The surface this binder covered on zebrafish NUDT18, an 8-oxo-dGDP phosphatase, consisted of a strand, the helix beside it, and nearby loops and residues at the C-terminus. The binder was an 81-residue miniprotein. All structures and effects on binding were computed, not measured.

Target sequence: MDSQSSILEENLEKILRGEGLEFDSVAEQVDPVTLRKNVCYIVGAVIFNSKEEVLMVQEAKRECYGRWYLPAGRMEECESILEALQREVREEAGIDCQPITLLLVQEQGPRWVRFIFLAEETGGSLKTTAEADDESLQAHWWDRKSPLPLRAHDILSLIDAGLKYRRNPWFPVTQPVDFPCHVVCQRLFLTFISSRADADDRLWLLMSNNNTSHHPRLPIVVSFRTYISKAVSKLIEDCMPSSYISVHIRGILGVQHNGRIPGKTDGICFNTLVLLENTEEGAEIGSPPSLETDCYRWQEVTNQGLKAKIIERIKDGSVLPFQSL

Starting binder: SEKVRITITVEGSPEEIREFLKRVEEIAKRLGLYVIVWREGNRVEIEIRGDPEEVKKLAEEILRIARELGLKVEVEIEEGS

Co-folded model of the target and the binder:
């Protein structure tokens, strides 16, 4: 009990810090994803200079020729997410950058993901019109006030998020970590909080009873047909008989990827914080939803320091946002 | 017997969403249908699964409630899942 509890608690702390864990195989057989064949990953950068002007690139592509956007582009084979970001900023804007943190992860179904970063300039020089090529026509610092013909207005909220984070960070620095993964999946911090008027909150985590491991593990879910975030629906539906369950995806605690071996390590594991609410009211029920399976169990977090950290992240929403488009 | 999945997306103020969800829960319990509610700020998605006739009844009630509260609504229907 002590050694297994200590290992679990250490692993939970690692995930809370955005570090990560070695990815074990999923229980069911799932084919690996392959970059550029059945998954598409996009990186984008929000970079400010000392005047709080934002780095913009003028598009060279025919459909949006002459319009302006953030530096952004598709990941290529054998790249990490951070390498792709630095390459795209260099190619489109002529700027070297250091990523500071993910600001937002966006997704459109199981095979499309966009990573938006706050980053800082570390070198290079702005691409001029004399250096125009297929990647971009030029790059400029935009004061965010002067008229500028934008390719699309979706970036305005991303720029605002970057400025807000730079001034007042509301979640811990979160960057992708170098761990291989063969599928696009979520490792779930799936939580339930029971509250009593005269006592501290109690916190429960859903744990997997995986036969391939003798110590408890967090559940892993894979989406096949819908948004990545929605994969938890299948688990809930299969295992929890309640007729009404409310699910809050709070956000991402960490991102794991390395991309070193095309077709084998092109996946991504999102360590995702999820809160369940059971609204069967009329009684002050302190128990999580019933389970109709031996594949999972509810584990109470009794370590007070760890419990407090997890509850704070849930209640304050101090996690990397995860947005389904 | 076949099952149907309907996804209904609504947007509104927090107070409107709260009232909407309360009424949806009451109907879902009465009909004994399985419902999962996804919340993201002022946007809510409702997944309903069950017998096609009863899912259709619940979806119609949800749409009526959304209209009464002045919420924006979108509907998506999938079969065989």
């Amino acid at each position: 009990m002590d050694s297994q509890s200590s290992i679990l608690e250490e692993n939970l702390e690692k995930i809370l810090r955005g570090e990560g864990l070695e990815f074990d195989s999923v229980a069911e057989q799932v084919d690996p994803v392959t970059l550029r064949k059945n998954v598409c990953y996009i990186v984008g950068a929000v970079i400010f200079n000392s005047k709080e002007e934002v780095l913009m690139v003028q598009e060279a592509k025919r459909e949006c020729y002459g319009r302006w956007y953030l530096p952004a582009g598709r990941m290529e084979e054998c790249e990490s997410i951070l390498e792709a970001l630095q390459r795209e900023v260099r190619e489109e804007a002529g700027i070297d950058c250091q990523p500071i943190t993910l600001l937002l992860v966006q997704e459109q179904g199981p095979r499309w993901v966009r990573f938006i970063f706050l980053a800082e300039e570390t070198g290079g020089s702005l691409k001029t019109t004399a250096e125009a090529d297929d990647e971009s026509l030029q790059a400029h610092w935009w004061d965010r006030k002067s008229p500028l013909p934008l390719r699309a207005h979706d970036i305005l909220s991303l720029i605002d998020a970057g400025l807000k984070y730079r001034r007042n960070p509301w979640f811990p620095v979160t960057q992708p970590v170098d761990f291989p993964c063969h599928v696009v999946c979520q490792r779930l911090f799936l939580t339930f909080i029971s509250s009593r008027a005269d006592a501290d909150d109690r916190l429960w985590l859903l744990m997997s009873n995986n036969n391939t491991s003798h110590h408890p593990r967090l559940p892993i879910v894979v989406s096949f047909r819908t948004y990545i975030s929605k994969a938890v629906s299948k688990l809930i539906e299969d295992c929890m008989p309640s007729s009404y369950i409310s699910v809050h995806i709070r956000g991402i605690l960490g991102v794991q990827h390395n991309g070193r071996i095309p077709g084998k390590t092109d996946g991504i594991c999102f360590n995702t914080l999820v809160l369940l609410e059971n609204t069967e009211e009329g009684a002050e029920i302190g128990s999580p939803p019933s389970l109709e399976t031996d594949c999972y169990r509810w584990q109470e977090v009794t370590n007070q320091g760890l419990k407090a950290k997890i509850i704070e992240r849930i209640k304050d929403g101090s996690v990397l946002p995860f947005q389904s488009l | 017997s076949e099952k149907v999945r309907i996804t209904i997306t609504v947007e509104g103020s927090p107070e409107e969403i709260r009232e909407f969800l309360k009424r949806v829960e009451e109907i879902a319990k009465r009909l004994g249908l399985y419902v999962i509610v996804w919340r993201e700020g002022n946007r809510v998605e409702i997944e309903i699964r069950g017998d096609p006739e009863e899912v259709k009844k619940l979806a119609e009630e949800i749409l009526r409630i959304a209209r009464e509260l002045g919420l924006k609504v979108e509907v998506e229907i999938e079969e065989g899942s």

At each step, a script made replacements in the template, meaning the best design so far.

## Step 1: Helix 1 and the middle strands

E25M+V35Y+E47Q removed two negative charges and enlarged a side chain on the binder's strand 2. The starting design had no reliable placement on the target, so the old contacts were unknown. Predicted binding was weaker, and the template stayed. The variant could not be placed reliably either, leaving the decline unexplained.

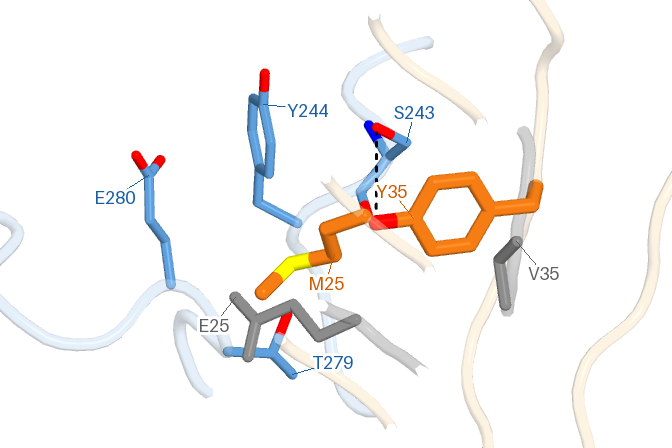
E25M and V35Y near target Ser243, Tyr244 and Thr279, with old side chains gray, new ones orange and target residues blue. Each close-up shows one of several predicted models, with close polar atoms joined by dashes; the text follows the consensus of the predictions, so the two can differ.

## Step 2: Along strand 2

Y34W+I36V+W38I changed alternating residues leading into and along strand 2, again with no trustworthy earlier contacts. By the model, this design was far more likely to bind, and it became the template.

Binder Trp34 lay against target Glu237, Val36 against Ser233 and Ile236, and Ile38 against Ser233, Val247 and Ile249. Smaller aliphatic side chains may have fitted better between the target's helix and strand, although no single replacement could be credited.

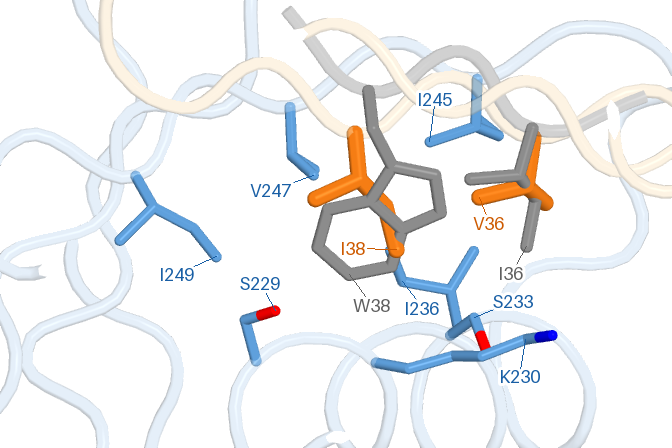
W38I and I36V with target Ser233, Ile236, Val247 and Ile249.

## Step 3: Strand 4

E74T+E76Y replaced two binder glutamates that had no lasting contact with the target. Predicted binding was essentially unchanged, and neither was kept. The new residues also failed to engage the target, which probably explained the indifference.

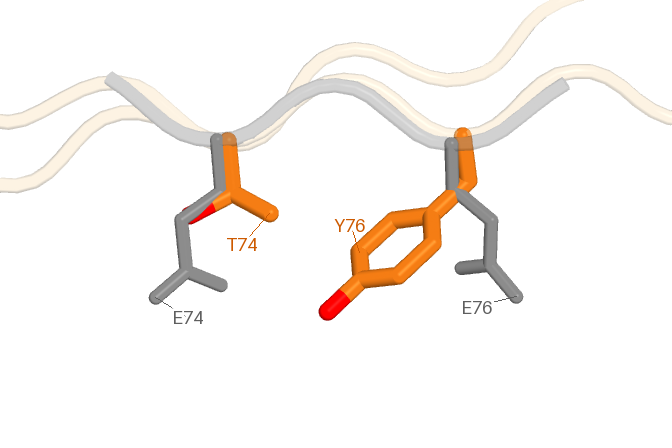
E76Y and E74T, with no target residue close enough to draw.

## Step 4: Strand 3 and the tail

Next came E45Y+E79V+G80K+S81E. Of the old residues, only Glu45 consistently touched the target, at Lys230. The set was predicted to stabilize the complex, and all four replacements were carried forward.

Binder Tyr45 rested against target Tyr227 and Lys230 and hydrogen-bonded to Ser324, while the tail stayed uninvolved. A ring offering both packing surface and a hydroxyl was the likeliest contributor, but it was never tested alone.

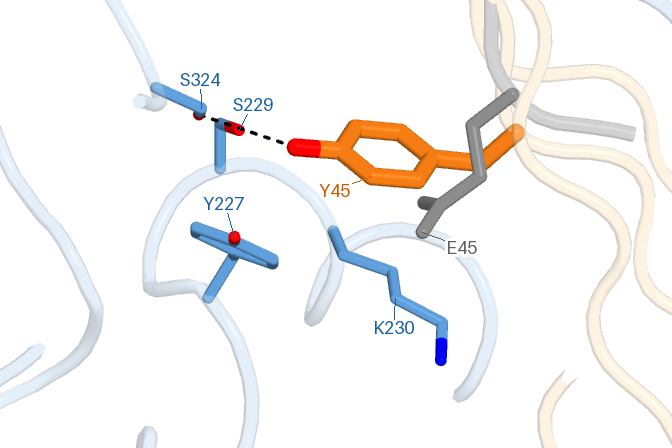
E45Y with target Tyr227, Lys230 and Ser324.

## Step 5: Two helix lysines

In K22R+K29R, binder Lys22 had no regular partner, while Lys29 leaned on target Tyr244. The model found binding about as likely as before, so the template stood. Arg29 added a salt bridge to target Glu280 and a hydrogen bond to Thr279. Losses elsewhere, including the backbone bond from binder Val35 to target Ser243, may have offset these.

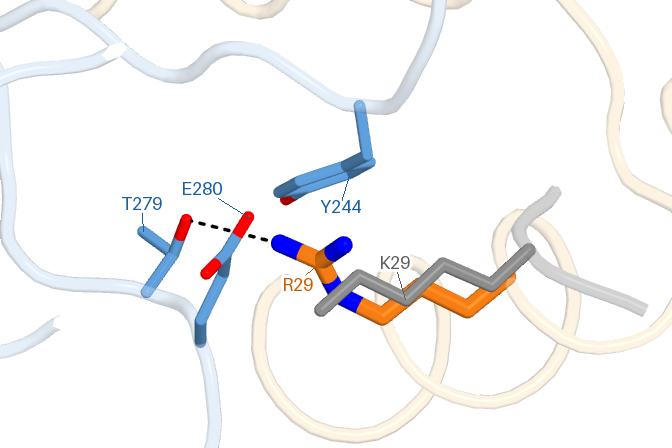
K29R with target Tyr244, Thr279 and Glu280.

## Step 6: The terminal charges

K80E+E81K swapped the binder's last two residues, neither of which held onto the target. Predicted stability hardly moved, and the swap was dropped. Both remained free, suggesting that the order of their charges mattered little.

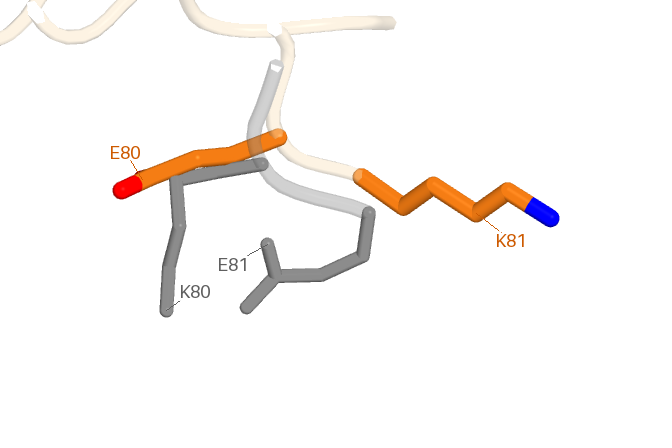
K80E and E81K, with no target residue near enough to show.

## Step 7: Strand 1 and the tail

T7I+K80E+E81K combined that swap with a replacement of binder Thr7, which touched target Lys230. Predicted binding was neither stronger nor weaker, and the template remained. Ile7 met the same lysine, so either branched side chain apparently served. Binder Glu80 approached the like-charged target Glu237 without an evident net cost.

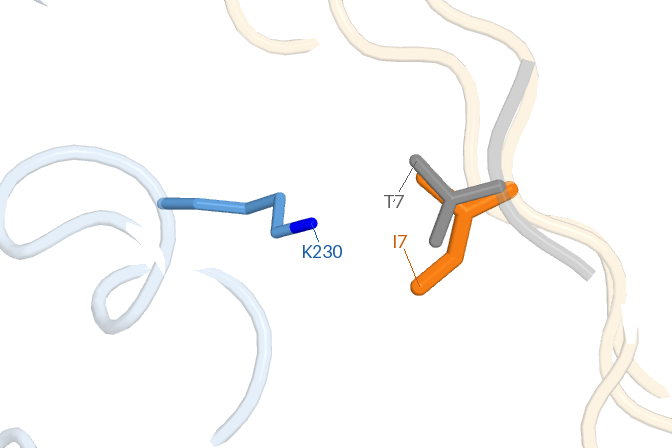
T7I beside target Lys230.

## Step 8: Position 36

V36I restored the original isoleucine where binder Val36 contacted target Ser233 and Ile236. The complex was predicted to be about equally stable, and valine stayed. Ile36 kept both contacts and also reached Glu237. The site seemed to accept either size, making I36V an unlikely sole source of the gain in step 2.

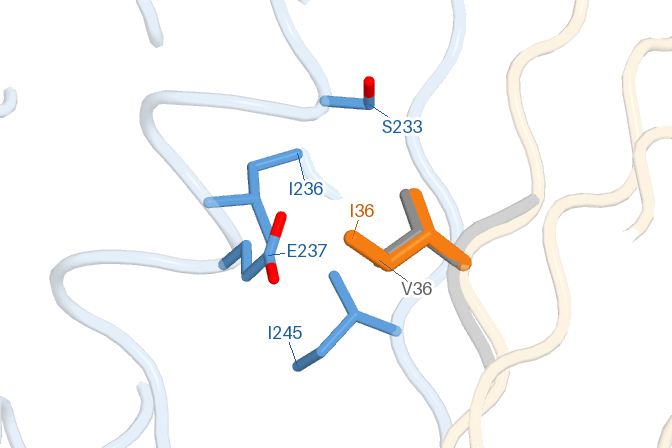
V36I with target Ser233, Ile236 and Glu237.

## Step 9: Position 34 and the tail

W34Y+K80E+E81K paired the tail swap with a return to tyrosine where binder Trp34 lay against target Glu237 and Pro241. The modelled likelihood of binding held level, leaving the template in place.

Tyr34 touched target Glu237, Ser242 and Ser243 and hydrogen-bonded to the backbone of Ile236 and Met240. Either ring appeared adequate. Together with step 8, this pointed indirectly to W38I as the important change in step 2.

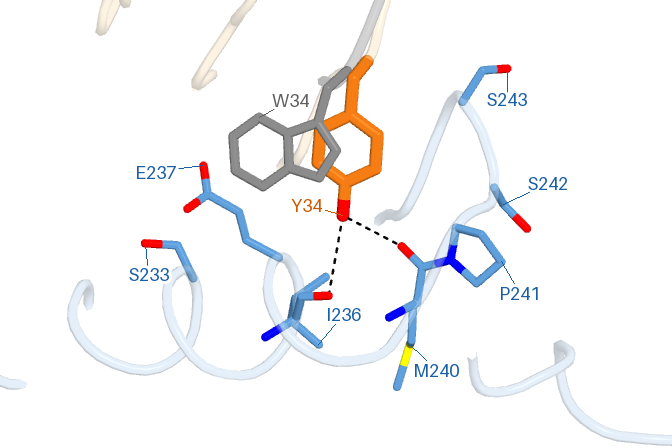
W34Y with target Ile236, Glu237, Met240 and Pro241.

## Step 10: Position 40

E40L replaced a binder glutamate that hydrogen-bonded to target Ser229 and Ser324, touched Ile249 and Phe322, and sat near Glu107. Predicted binding was slightly stronger, and Leu40 entered the template.

The leucine nestled against target Ile249, Phe322 and Gln323. Nonpolar packing and relief from charge repulsion probably only just outweighed the lost hydrogen bonds.

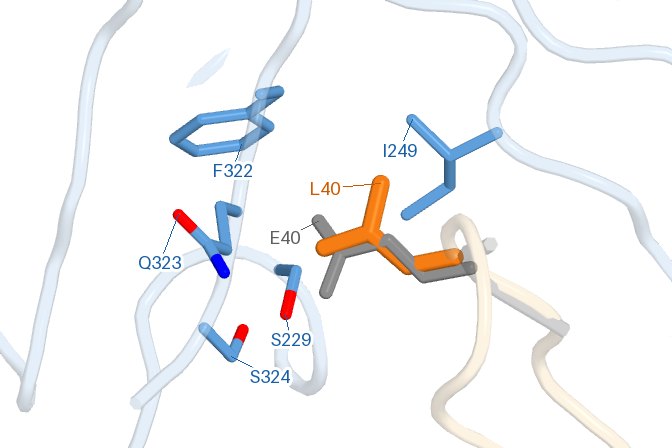
E40L with target Ser229, Ile249, Phe322 and Gln323.

## Step 11: The loop after helix 1

G32D put a charge where binder Gly32 grazed target Ser243. It made no appreciable difference to predicted binding and was not retained. Asp32 found no stable partner, so it presumably had little to add.

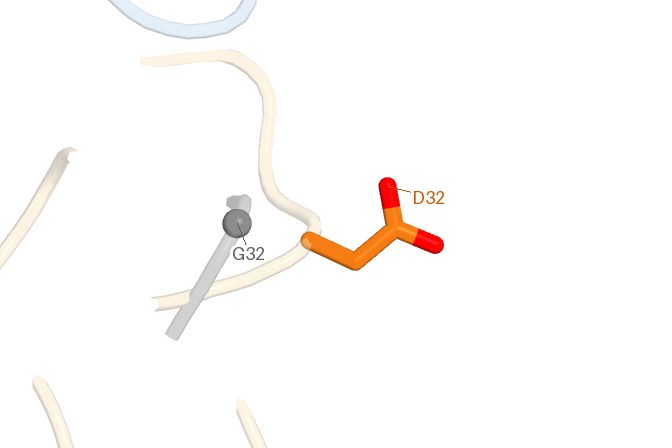
G32D, with no target residue within drawing range.

## Step 12: Position 37

V37F enlarged binder Val37, whose side chain met target Tyr244 and Ser246 while its backbone paired with Ile245 and Val247. This was predicted to destabilize the complex, so valine remained.

Phe37 preserved those contacts, but binder Val35 lost its backbone bond to target Ser243, and Val36 lost touch with Ser233. The bulky ring may have pushed the adjoining stretch of strand out of position.

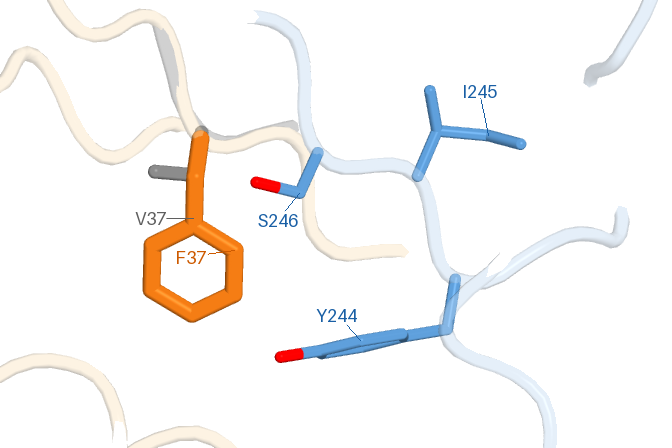
V37F with target Tyr244, Ile245 and Ser246.

## Step 13: Positions 32 and 40

G32P+L40E altered binder Gly32, at the fringe of target Ser243, and Leu40, which contacted Ile249, Phe322 and Gln323. By the model, the variant was about as likely to bind as the template, which was kept.

Pro32 made no persistent contact. Glu40 recovered its hydrogen bonds to target Ser229 and Ser324 along with its proximity to Glu107, consistent with a nearly even trade against leucine.

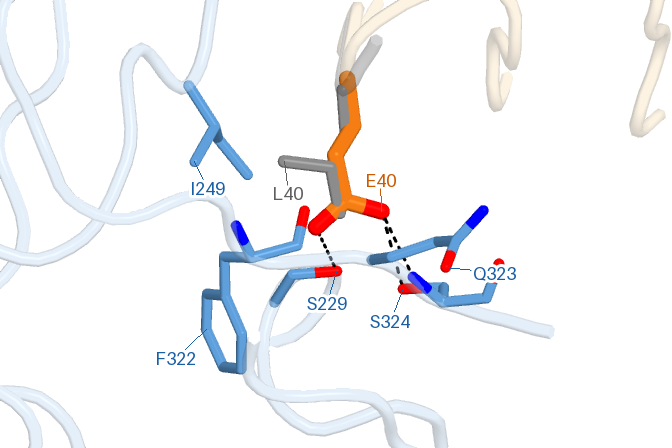
L40E with target Ser229, Gln323 and Ser324.

## Step 14: Positions 40 and 45

L40E+Y45W changed the same leucine and binder Tyr45, which touched target Tyr227 and Lys230 and hydrogen-bonded to Ser324. Predicted stability was much the same, and neither replacement was adopted.

Glu40 again bonded to both target serines. Trp45 kept the tyrosine's packing partners and touched Ser324 without a hydrogen bond, suggesting that the ring mattered more than the hydroxyl.

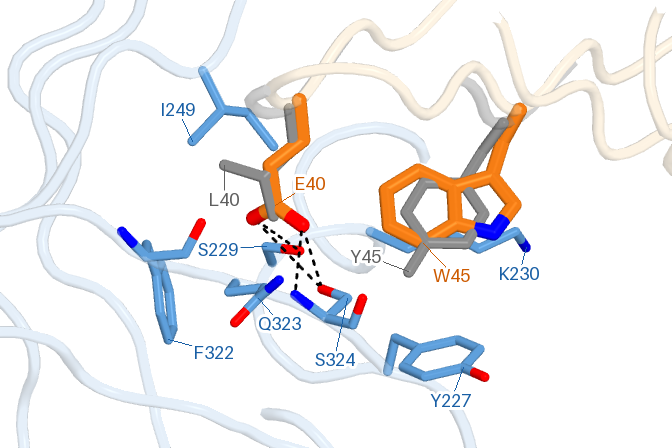
L40E and Y45W with target Tyr227, Ser229, Lys230 and Ser324.

## The design and its target

The best design was the template from step 10, carrying Y34W+I36V+W38I+E40L+E45Y+E79V+G80K+S81E. By the model, it was far more likely to bind than the start.

Final binder: SEKVRITITVEGSPEEIREFLKRVEEIAKRLGLWVVVIRLGNRVYIEIRGDPEEVKKLAEEILRIARELGLKVEVEIEVKE

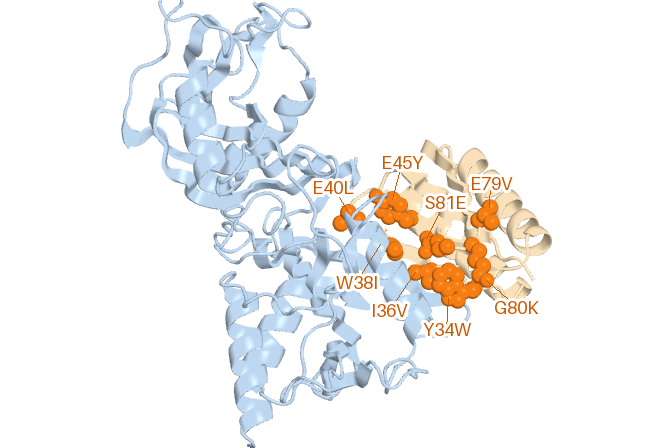
The final complex, with the target pale blue, the binder pale orange and side chains that differ from the start as orange spheres.

The predictions favored a binder strand that paired its backbone, at Val35, Val37 and Arg39, with the target from Ser243 to Ile249. Around it, the binder's helix covered target Tyr244, and complementary charges formed salt bridges: binder Arg5 and Arg49 with target Glu237, Arg39 with Glu277, and Glu47 and Glu76 with Lys230.

Among binder side chains, the predictions favored compact aliphatic residues at 36 to 38, apparently above all isoleucine at 38, and an aromatic ring at 45 against target Tyr227 and Lys230. Tyrosine or tryptophan served at 34, and leucine had at most a slight edge over glutamate at 40. Changes at 32, on strand 4 or in the tail showed no benefit of their own. The thing to avoid was bulk in the middle of the pairing strand: phenylalanine at 37, and probably tryptophan at 38.